Q: The target is a DUF899 domain-containing protein from the Bacteroidota/Chlorobiota group, and the starting design is an 82-residue minibinder.

Target: MKYSEEEKKKAKENLSEIDKEIELLRKKRIELNSVIASMDVNDYTMKDRNGKDVKLSEMFGDKSHLILIHNMGKGCSYCTMWADGFKDTYKEIEKKASFVLVSPDSPEVHKEFADSRGWNYRTYSAAGTDFIFDMGYEIRKDDKKYYWPGVSVFEKKEDGNIVRVTKDEFGPGDFYCNIWHFIDLLPNENITVDS

Starting design: MKFTPEEQKLVDELKAYLEENAAEMSKDELKEVVLDFVSGLQAIADEKGELSEEDYDRTYSYIAFDAMVYAERLAQRLRAQQ

Predicted starting complex, target first:
Amino acid sequence: MKYSEEEKKKAKENLSEIDKEIELLRKKRIELNSVIASMDVNDYTMKDRNGKDVKLSEMFGDKSHLILIHNMGKGCSYCTMWADGFKDTYKEIEKKASFVLVSPDSPEVHKEFADSRGWNYRTYSAAGTDFIFDMGYEIRKDDKKYYWPGVSVFEKKEDGNIVRVTKDEFGPGDFYCNIWHFIDLLPNENITVDS
Amino acid sequence: MKFTPEEQKLVDELKAYLEENAAEMSKDELKEVVLDFVSGLQAIADEKGELSEEDYDRTYSYIAFDAMVYAERLAQRLRAQQ
Repeated sequence: MKYSEEEKKKAKENLSEIDKEIELLRKKRIELNSVIASMDVNDYTMKDRNGKDVKLSEMFGDKSHLILIHNMGKGCSYCTMWADGFKDTYKEIEKKASFVLVSPDSPEVHKEFADSRGWNYRTYSAAGTDFIFDMGYEIRKDDKKYYWPGVSVFEKKEDGNIVRVTKDEFGPGDFYCNIWHFIDLLPNENITVDS
Repeated sequence: MKFTPEEQKLVDELKAYLEENAAEMSKDELKEVVLDFVSGLQAIADEKGELSEEDYDRTYSYIAFDAMVYAERLAQRLRAQQ
């Protein structure tokens, strides 16, 4: 179907207005998440893939900021989809901030899975710690626990204190996986919901 | 994943509830409904004594998040039809 030049011109003008609103809303969303997420953070001890103790403060390396991915573990296919995607982009992120992924799986289980996926960025196990719960990525209900995926951003202050400066949750249509957005461009994408 | 007839009844009830209500629900409300559903599945498993230790916690987290993705995508689609 063809659209007239007038229809196309009007659509371009409307799109320009919409693009400005999206930019504003994304900025506001980041600001609100920063308020919600803000907290002083303990220097948790986690384990690397070889079972060696590593403190959260050590994960920063020479950077003042740390981007930390909350993964749900090996059985979450969506979490694997997100984490596979970072293989090609993490080095660009590391120009600005340290980048790591944390799993609730034991160091041994996590090592086997992460190695099998080729996740060449640094990853750690939080098994046996309260880190995931304290950061809000573990929901406890009726003596059961449920992990949720997302990201936290931390800052190591000049005095050595660690604060969380923002966070976000992962989910369908999020900003952290481009697959959602490419699929949404397909015609007649009335989304087949299947599960 | 295959559900027993008893579990499938809970799945069918969740899907019907979401078809009717999800467009009007916040993300937190969807999460609560999903966790109630998973709690129901866990209650069935507890009664049958089919629990393993660590695999139990991981399995139901994965089921919960899959159901949450389903619920969120359905809500998004229903809102787009409005």

How does the binder sit?

A: Its second helix lies against target Ile139, Tyr146 and Trp148. Its third also meets those two rings and reaches across target Met72, Tyr78 and Pro172, with salt bridges around the edges. All structures and binding outcomes here are computer predictions, not measurements.

Q: What is the net effect of mutating binder Arg58 to Lys?

A: A predicted gain in binding. This third-helix residue keeps its salt bridge to target Asp105 but gives up target Pro104 and Tyr147, while binder Asp57 gains a bridge to target Lys145. That new pairing may contribute. This becomes the working design.

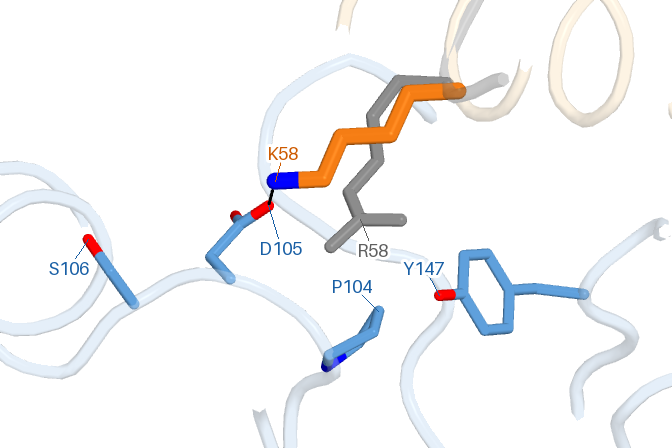
Arg58 to Lys, with the old side chain gray, the new one orange, and target Pro104, Asp105 and Tyr147 blue. The close-ups each come from a single predicted structure, whose polar contacts are dashed; only those that persist from model to model count as bonds in the text.

Q: Would you expect Ala64 to Leu to help the binder engage?

A: No, it should hinder engagement badly. Alanine on the third helix rests against target Trp148, and leucine reaches target Tyr146 too. Despite the added contact, the space probably suits only a small side chain.

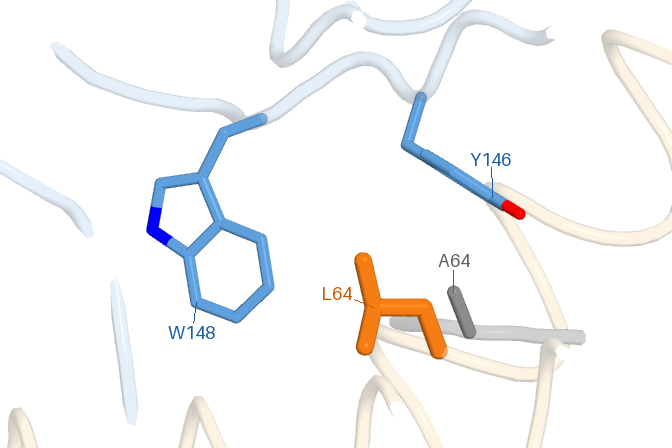
Ala64 to Leu beside target Tyr146 and Trp148.

Q: Do Gln42 to Leu and Arg77 to Gln strengthen the binder's hold?

A: No, predicted binding weakens. On the second helix, Gln42 lies against target Lys144 and hydrogen-bonds to target Tyr146; leucine cannot make that bond and only grazes them. Binder position 77 makes little contact either way, so the lost bond is a plausible cause, though unisolated.

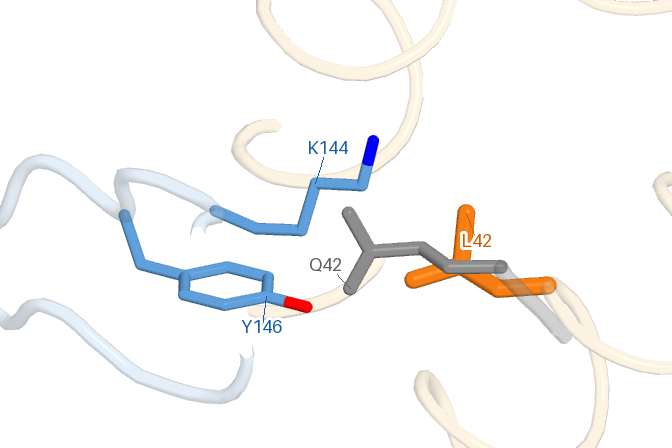
Gln42 to Leu beside target Lys144 and Tyr146.

Q: What is the net effect of binder Phe65 to Leu?

A: A loss in predicted binding. The third-helix ring sits among target Met72, Tyr78, Trp82, Trp148 and Pro149. Leucine no longer reaches Trp148, suggesting that it underfills this hydrophobic pocket.

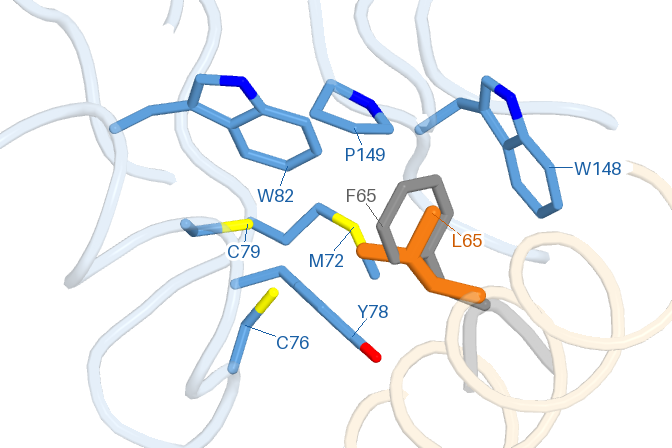
Phe65 to Leu among target Met72, Tyr78, Trp82, Trp148 and Pro149.

Q: Would Phe65 to Tyr with Arg77 to Tyr help the binder?

A: No, modelled engagement seems unaffected. Tyr65 keeps the pocket contacts and adds a hydrogen bond to the backbone of target Phe170, while Tyr77 just brushes target Glu189 and Ile191. The bond may merely repay the cost of burying a hydroxyl.

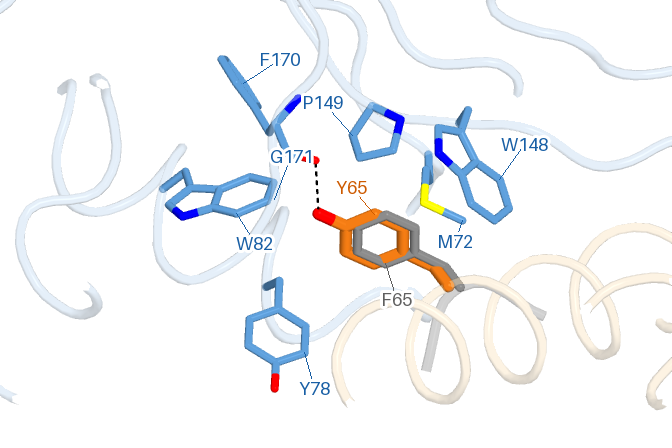
Phe65 to Tyr with target Tyr78, Trp82, Trp148 and Phe170.

Q: Does binder Glu72 to Tyr strengthen the hold?

A: No, predicted binding stays roughly where it was. Tyrosine extends the third helix's contact from target Pro172 to Gly173, but binder Lys27 loses its salt bridge to target Glu169. Gains and losses may cancel.

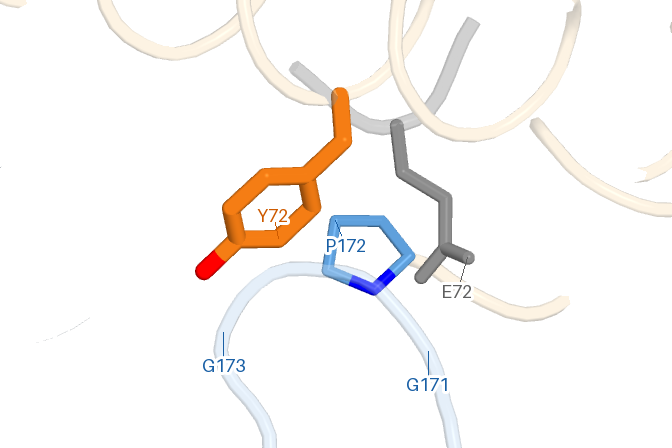
Glu72 to Tyr beside target Pro172 and Gly173.

Q: What does binder Gln76 to Met do overall?

A: It has no net effect in the prediction. Near the end of the third helix, methionine settles against target Pro172, which glutamine only skims. Closer contact here seems to count for little.

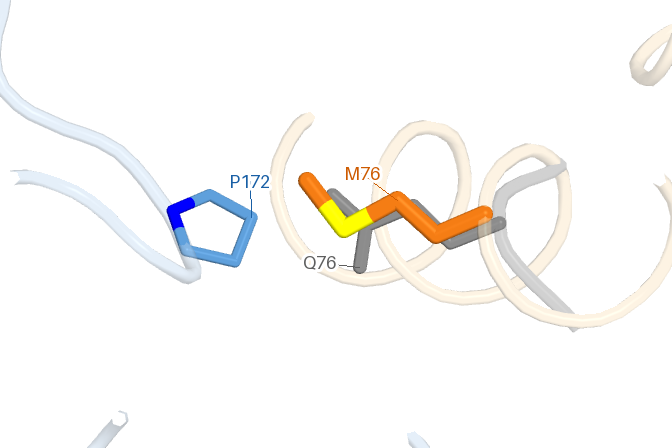
Gln76 to Met beside target Pro172.

Q: Would you expect Lys31 to Thr with Val38 to Met to help the binder?

A: No, these second-helix mutations should hinder it. Lys31 lies along target Trp148 and pairs with target Glu169; short, neutral threonine does neither. Met38 keeps valine's contact with target Tyr146, but binder Gln42 loses its hold on that ring. Either mutation could be responsible.

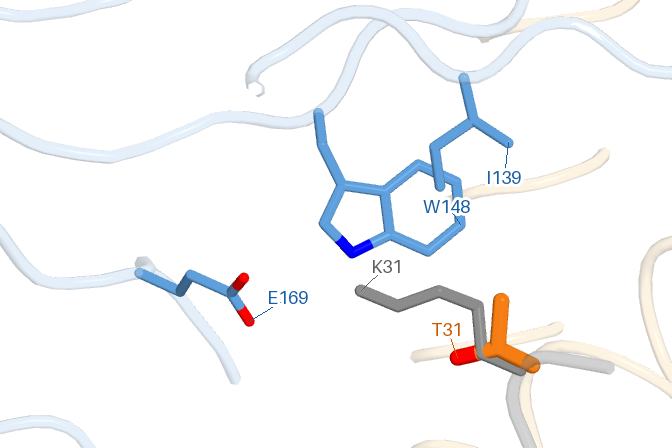
Lys31 to Thr with target Ile139, Trp148 and Glu169.

Q: Do binder Leu35 to Tyr and Lys58 to Tyr tighten the grip?

A: No, predicted binding gets much weaker. On the second helix, Tyr35 keeps target Lys141 and Tyr146 but loses Ile139. Tyr58 replaces the salt bridge to target Asp105 with a hydrogen bond. Poorer hydrophobic fit and lost charge pairing may both matter.

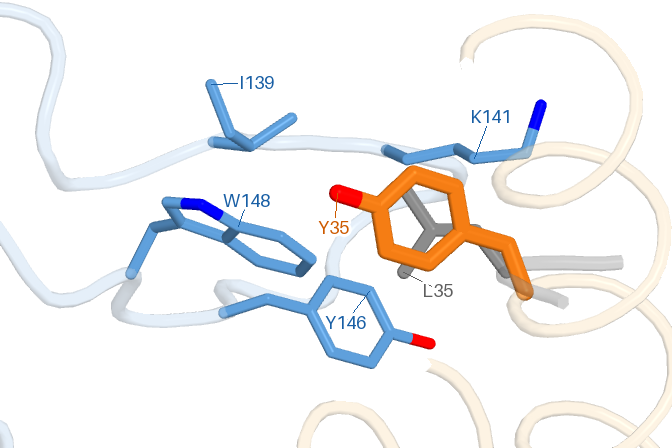
Leu35 to Tyr among target Ile139, Lys141 and Tyr146.

Q: What is the net effect of binder Lys31 to Arg with Ala64 to Tyr?

A: A large predicted loss. Arg31 keeps the bridge to target Glu169 but leaves target Trp148, while Tyr64 presses against both Trp148 and target Tyr146. Given the earlier leucine result, bulk at binder position 64 is the likelier cause.

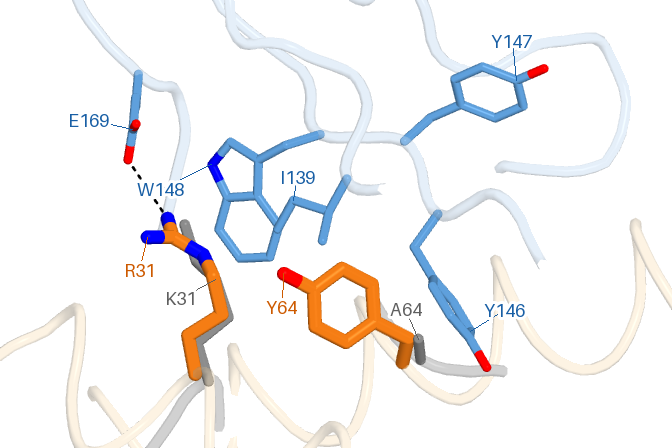
Lys31 to Arg and Ala64 to Tyr with target Tyr146, Trp148 and Glu169.

Q: Would Tyr62 to Met with Arg73 to His help the binder engage?

A: No, this third-helix pair should hinder engagement. Tyr62 covers target Met72, Gly73, Gly75 and Cys76 and hydrogen-bonds to the Gly75 backbone; methionine merely rests on Gly75. His73 touches target Trp180 but loses arginine's contacts, including a salt bridge to target Asp184. The two effects cannot be separated.

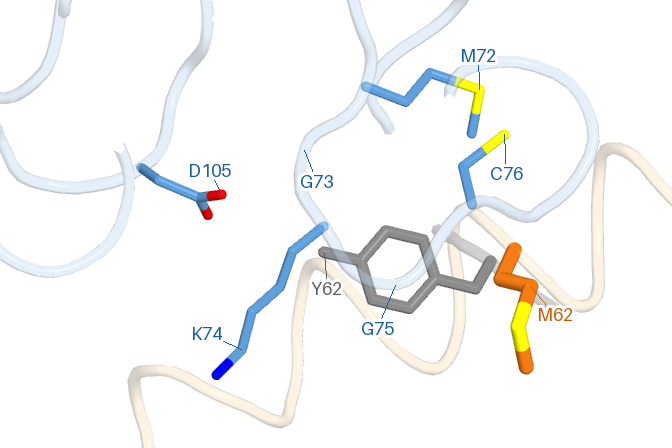
Tyr62 to Met beside target Met72, Gly73, Gly75 and Cys76.

Q: Does binder Arg77 to Ile strengthen the hold?

A: No, computed binding is about the same. In the working design, this arginine late in the third helix has no consistent partner. Isoleucine meets target Ile191, apparently too peripheral a contact to matter.

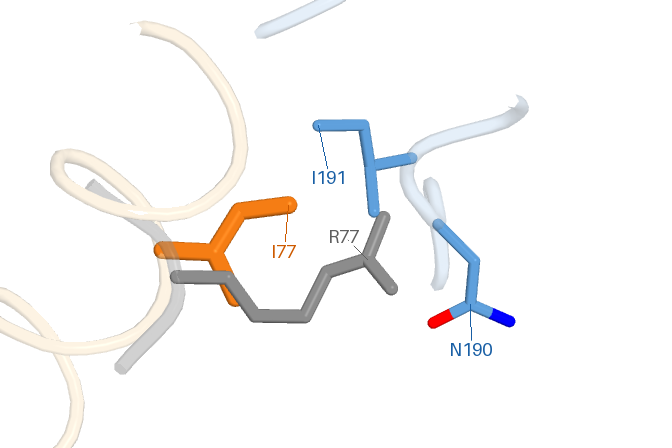
Arg77 to Ile near target Asn190 and Ile191.

Q: What is the net result of binder Lys31 to Arg with Gln42 to Arg?

A: A gain in predicted binding. Arg31 retains target Trp148 and Glu169. Arg42 keeps the hydrogen bond to target Tyr146, despite sitting near the like charge of target Lys144. Binder Glu47 and Glu54 gain bridges to target Lys144 and Lys145 respectively, as binder Asp57 loses its own. This rearranged network may explain the gain, but neither mutation can take sole credit. Both join Lys58 in the working design.

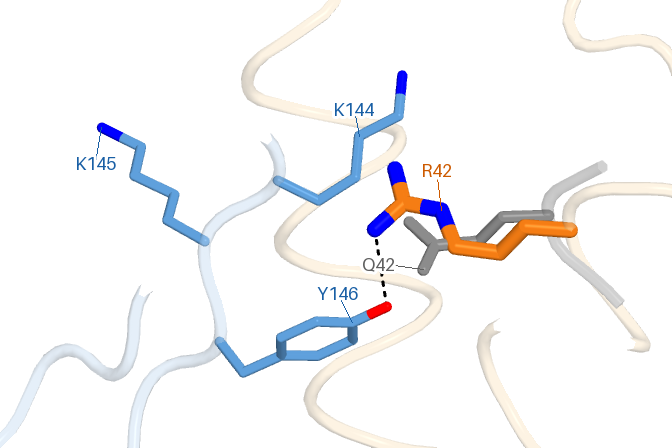
Gln42 to Arg beside target Lys144, Lys145 and Tyr146.

Q: Would you expect Leu35 to Glu with Val69 to Tyr to help the binder?

A: No, they should hinder it severely. Glutamate abandons leucine's packing against target Ile139, Lys141 and Tyr146, bringing charge to a largely nonpolar patch. On the third helix, Tyr69 keeps target Tyr78 and Pro172 and adds Trp180. Losing leucine looks costly, though tyrosine's bulk may contribute.

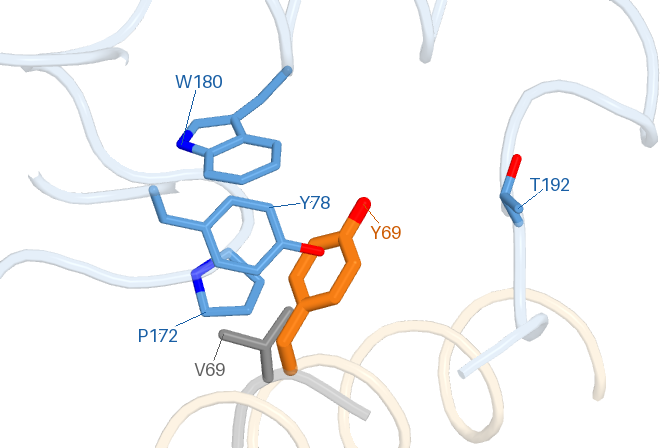
Val69 to Tyr among target Tyr78, Pro172 and Trp180.

Q: Do binder Lys58 to Arg and Tyr70 to Lys strengthen binding?

A: No, it is predicted to stay about level. Arg58 keeps the bridge to target Asp105 but shifts from target Pro104 and Tyr147 toward Lys74 and Gly75. Lys70 loses tyrosine's contact with target Val193. The contacts do not explain why lysine's earlier advantage at 58 is not apparent here.

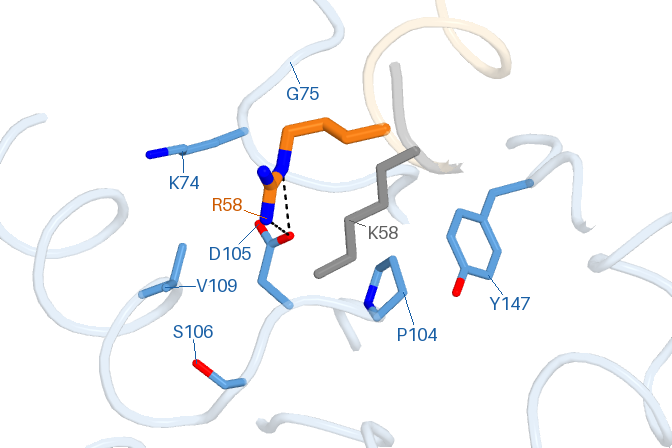
Lys58 to Arg with target Lys74, Gly75, Pro104, Asp105 and Tyr147.

Q: What is the net effect of binder Ser39 to Glu with Ala64 to Tyr?

A: A large loss in modelled binding. On the second helix, Glu39 trades serine's hydrogen bond to target Asp142 for one to target Tyr146. Tyr64 again meets target Tyr146 and Trp148, and binder Arg31 loses the latter. Crowding at 64 fits, though Glu39 may share the blame.

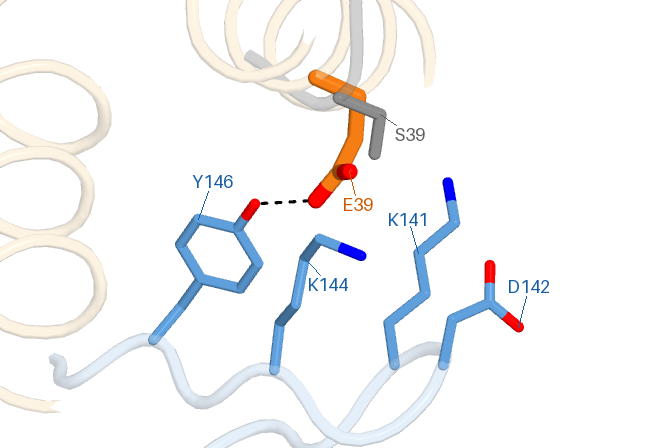
Ser39 to Glu near target Asp142 and Tyr146.

Q: Would Phe3 to Met with Ser61 to Thr help the binder?

A: No, they should hinder engagement greatly. Met3, in the opening loop, loses phenylalanine's contact with target Ser195. On the third helix, Thr61 keeps the backbone hydrogen bond to target Tyr147 but no longer nestles against that residue, and the bridges from binder Glu47 and Glu54 disappear. Threonine's extra methyl may disturb a close fit, but neither mutation is isolated.

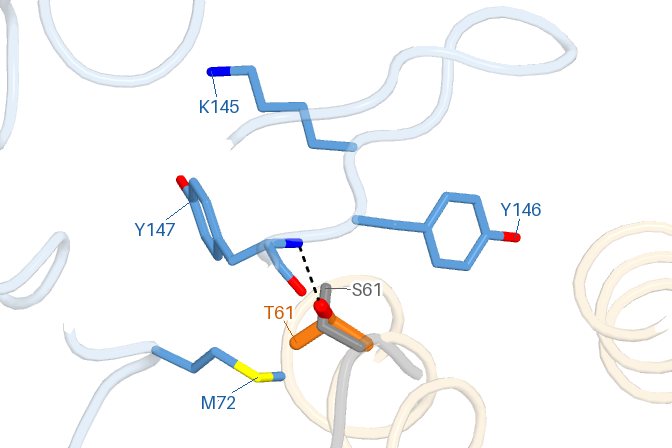
Ser61 to Thr beside target Lys145, Tyr146 and Tyr147.

Q: Which design ranks best overall?

A: The one carrying Lys31 to Arg, Gln42 to Arg and Arg58 to Lys. It is predicted to bind far better than the start, with a confidently modelled interface.

Its sequence: MKFTPEEQKLVDELKAYLEENAAEMSKDELREVVLDFVSGLRAIADEKGELSEEDYDKTYSYIAFDAMVYAERLAQRLRAQQ

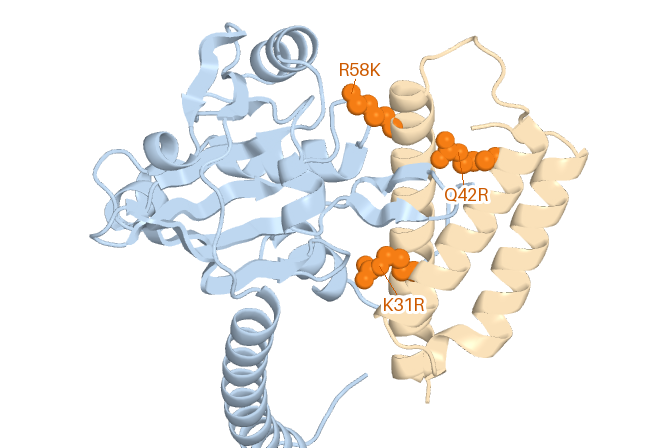
The final complex, with the target pale blue, the binder pale orange and side chains differing from the start as orange spheres.

Q: What does this target want from a binder?

A: Single mutations give the clearest guidance. The predictions favor an aromatic ring at binder position 65 to fill the hydrophobic pocket, a small alanine at 64 against target Trp148, and lysine at 58 facing target Asp105, though its edge over arginine may depend on context.

Paired mutations point, less certainly, to leucine at binder position 35, serine at 61 and tyrosine at 62. They also favor long positive side chains at 31 and 73, for target Glu169 and Asp184, and a hydrogen-bonding one at 42, for target Tyr146.

The predictions discourage bulk at binder position 64, losing the ring at 65, and probably charge at 35 or branching at 61. Extra packing at 72, 76 or 77 brings no evident benefit.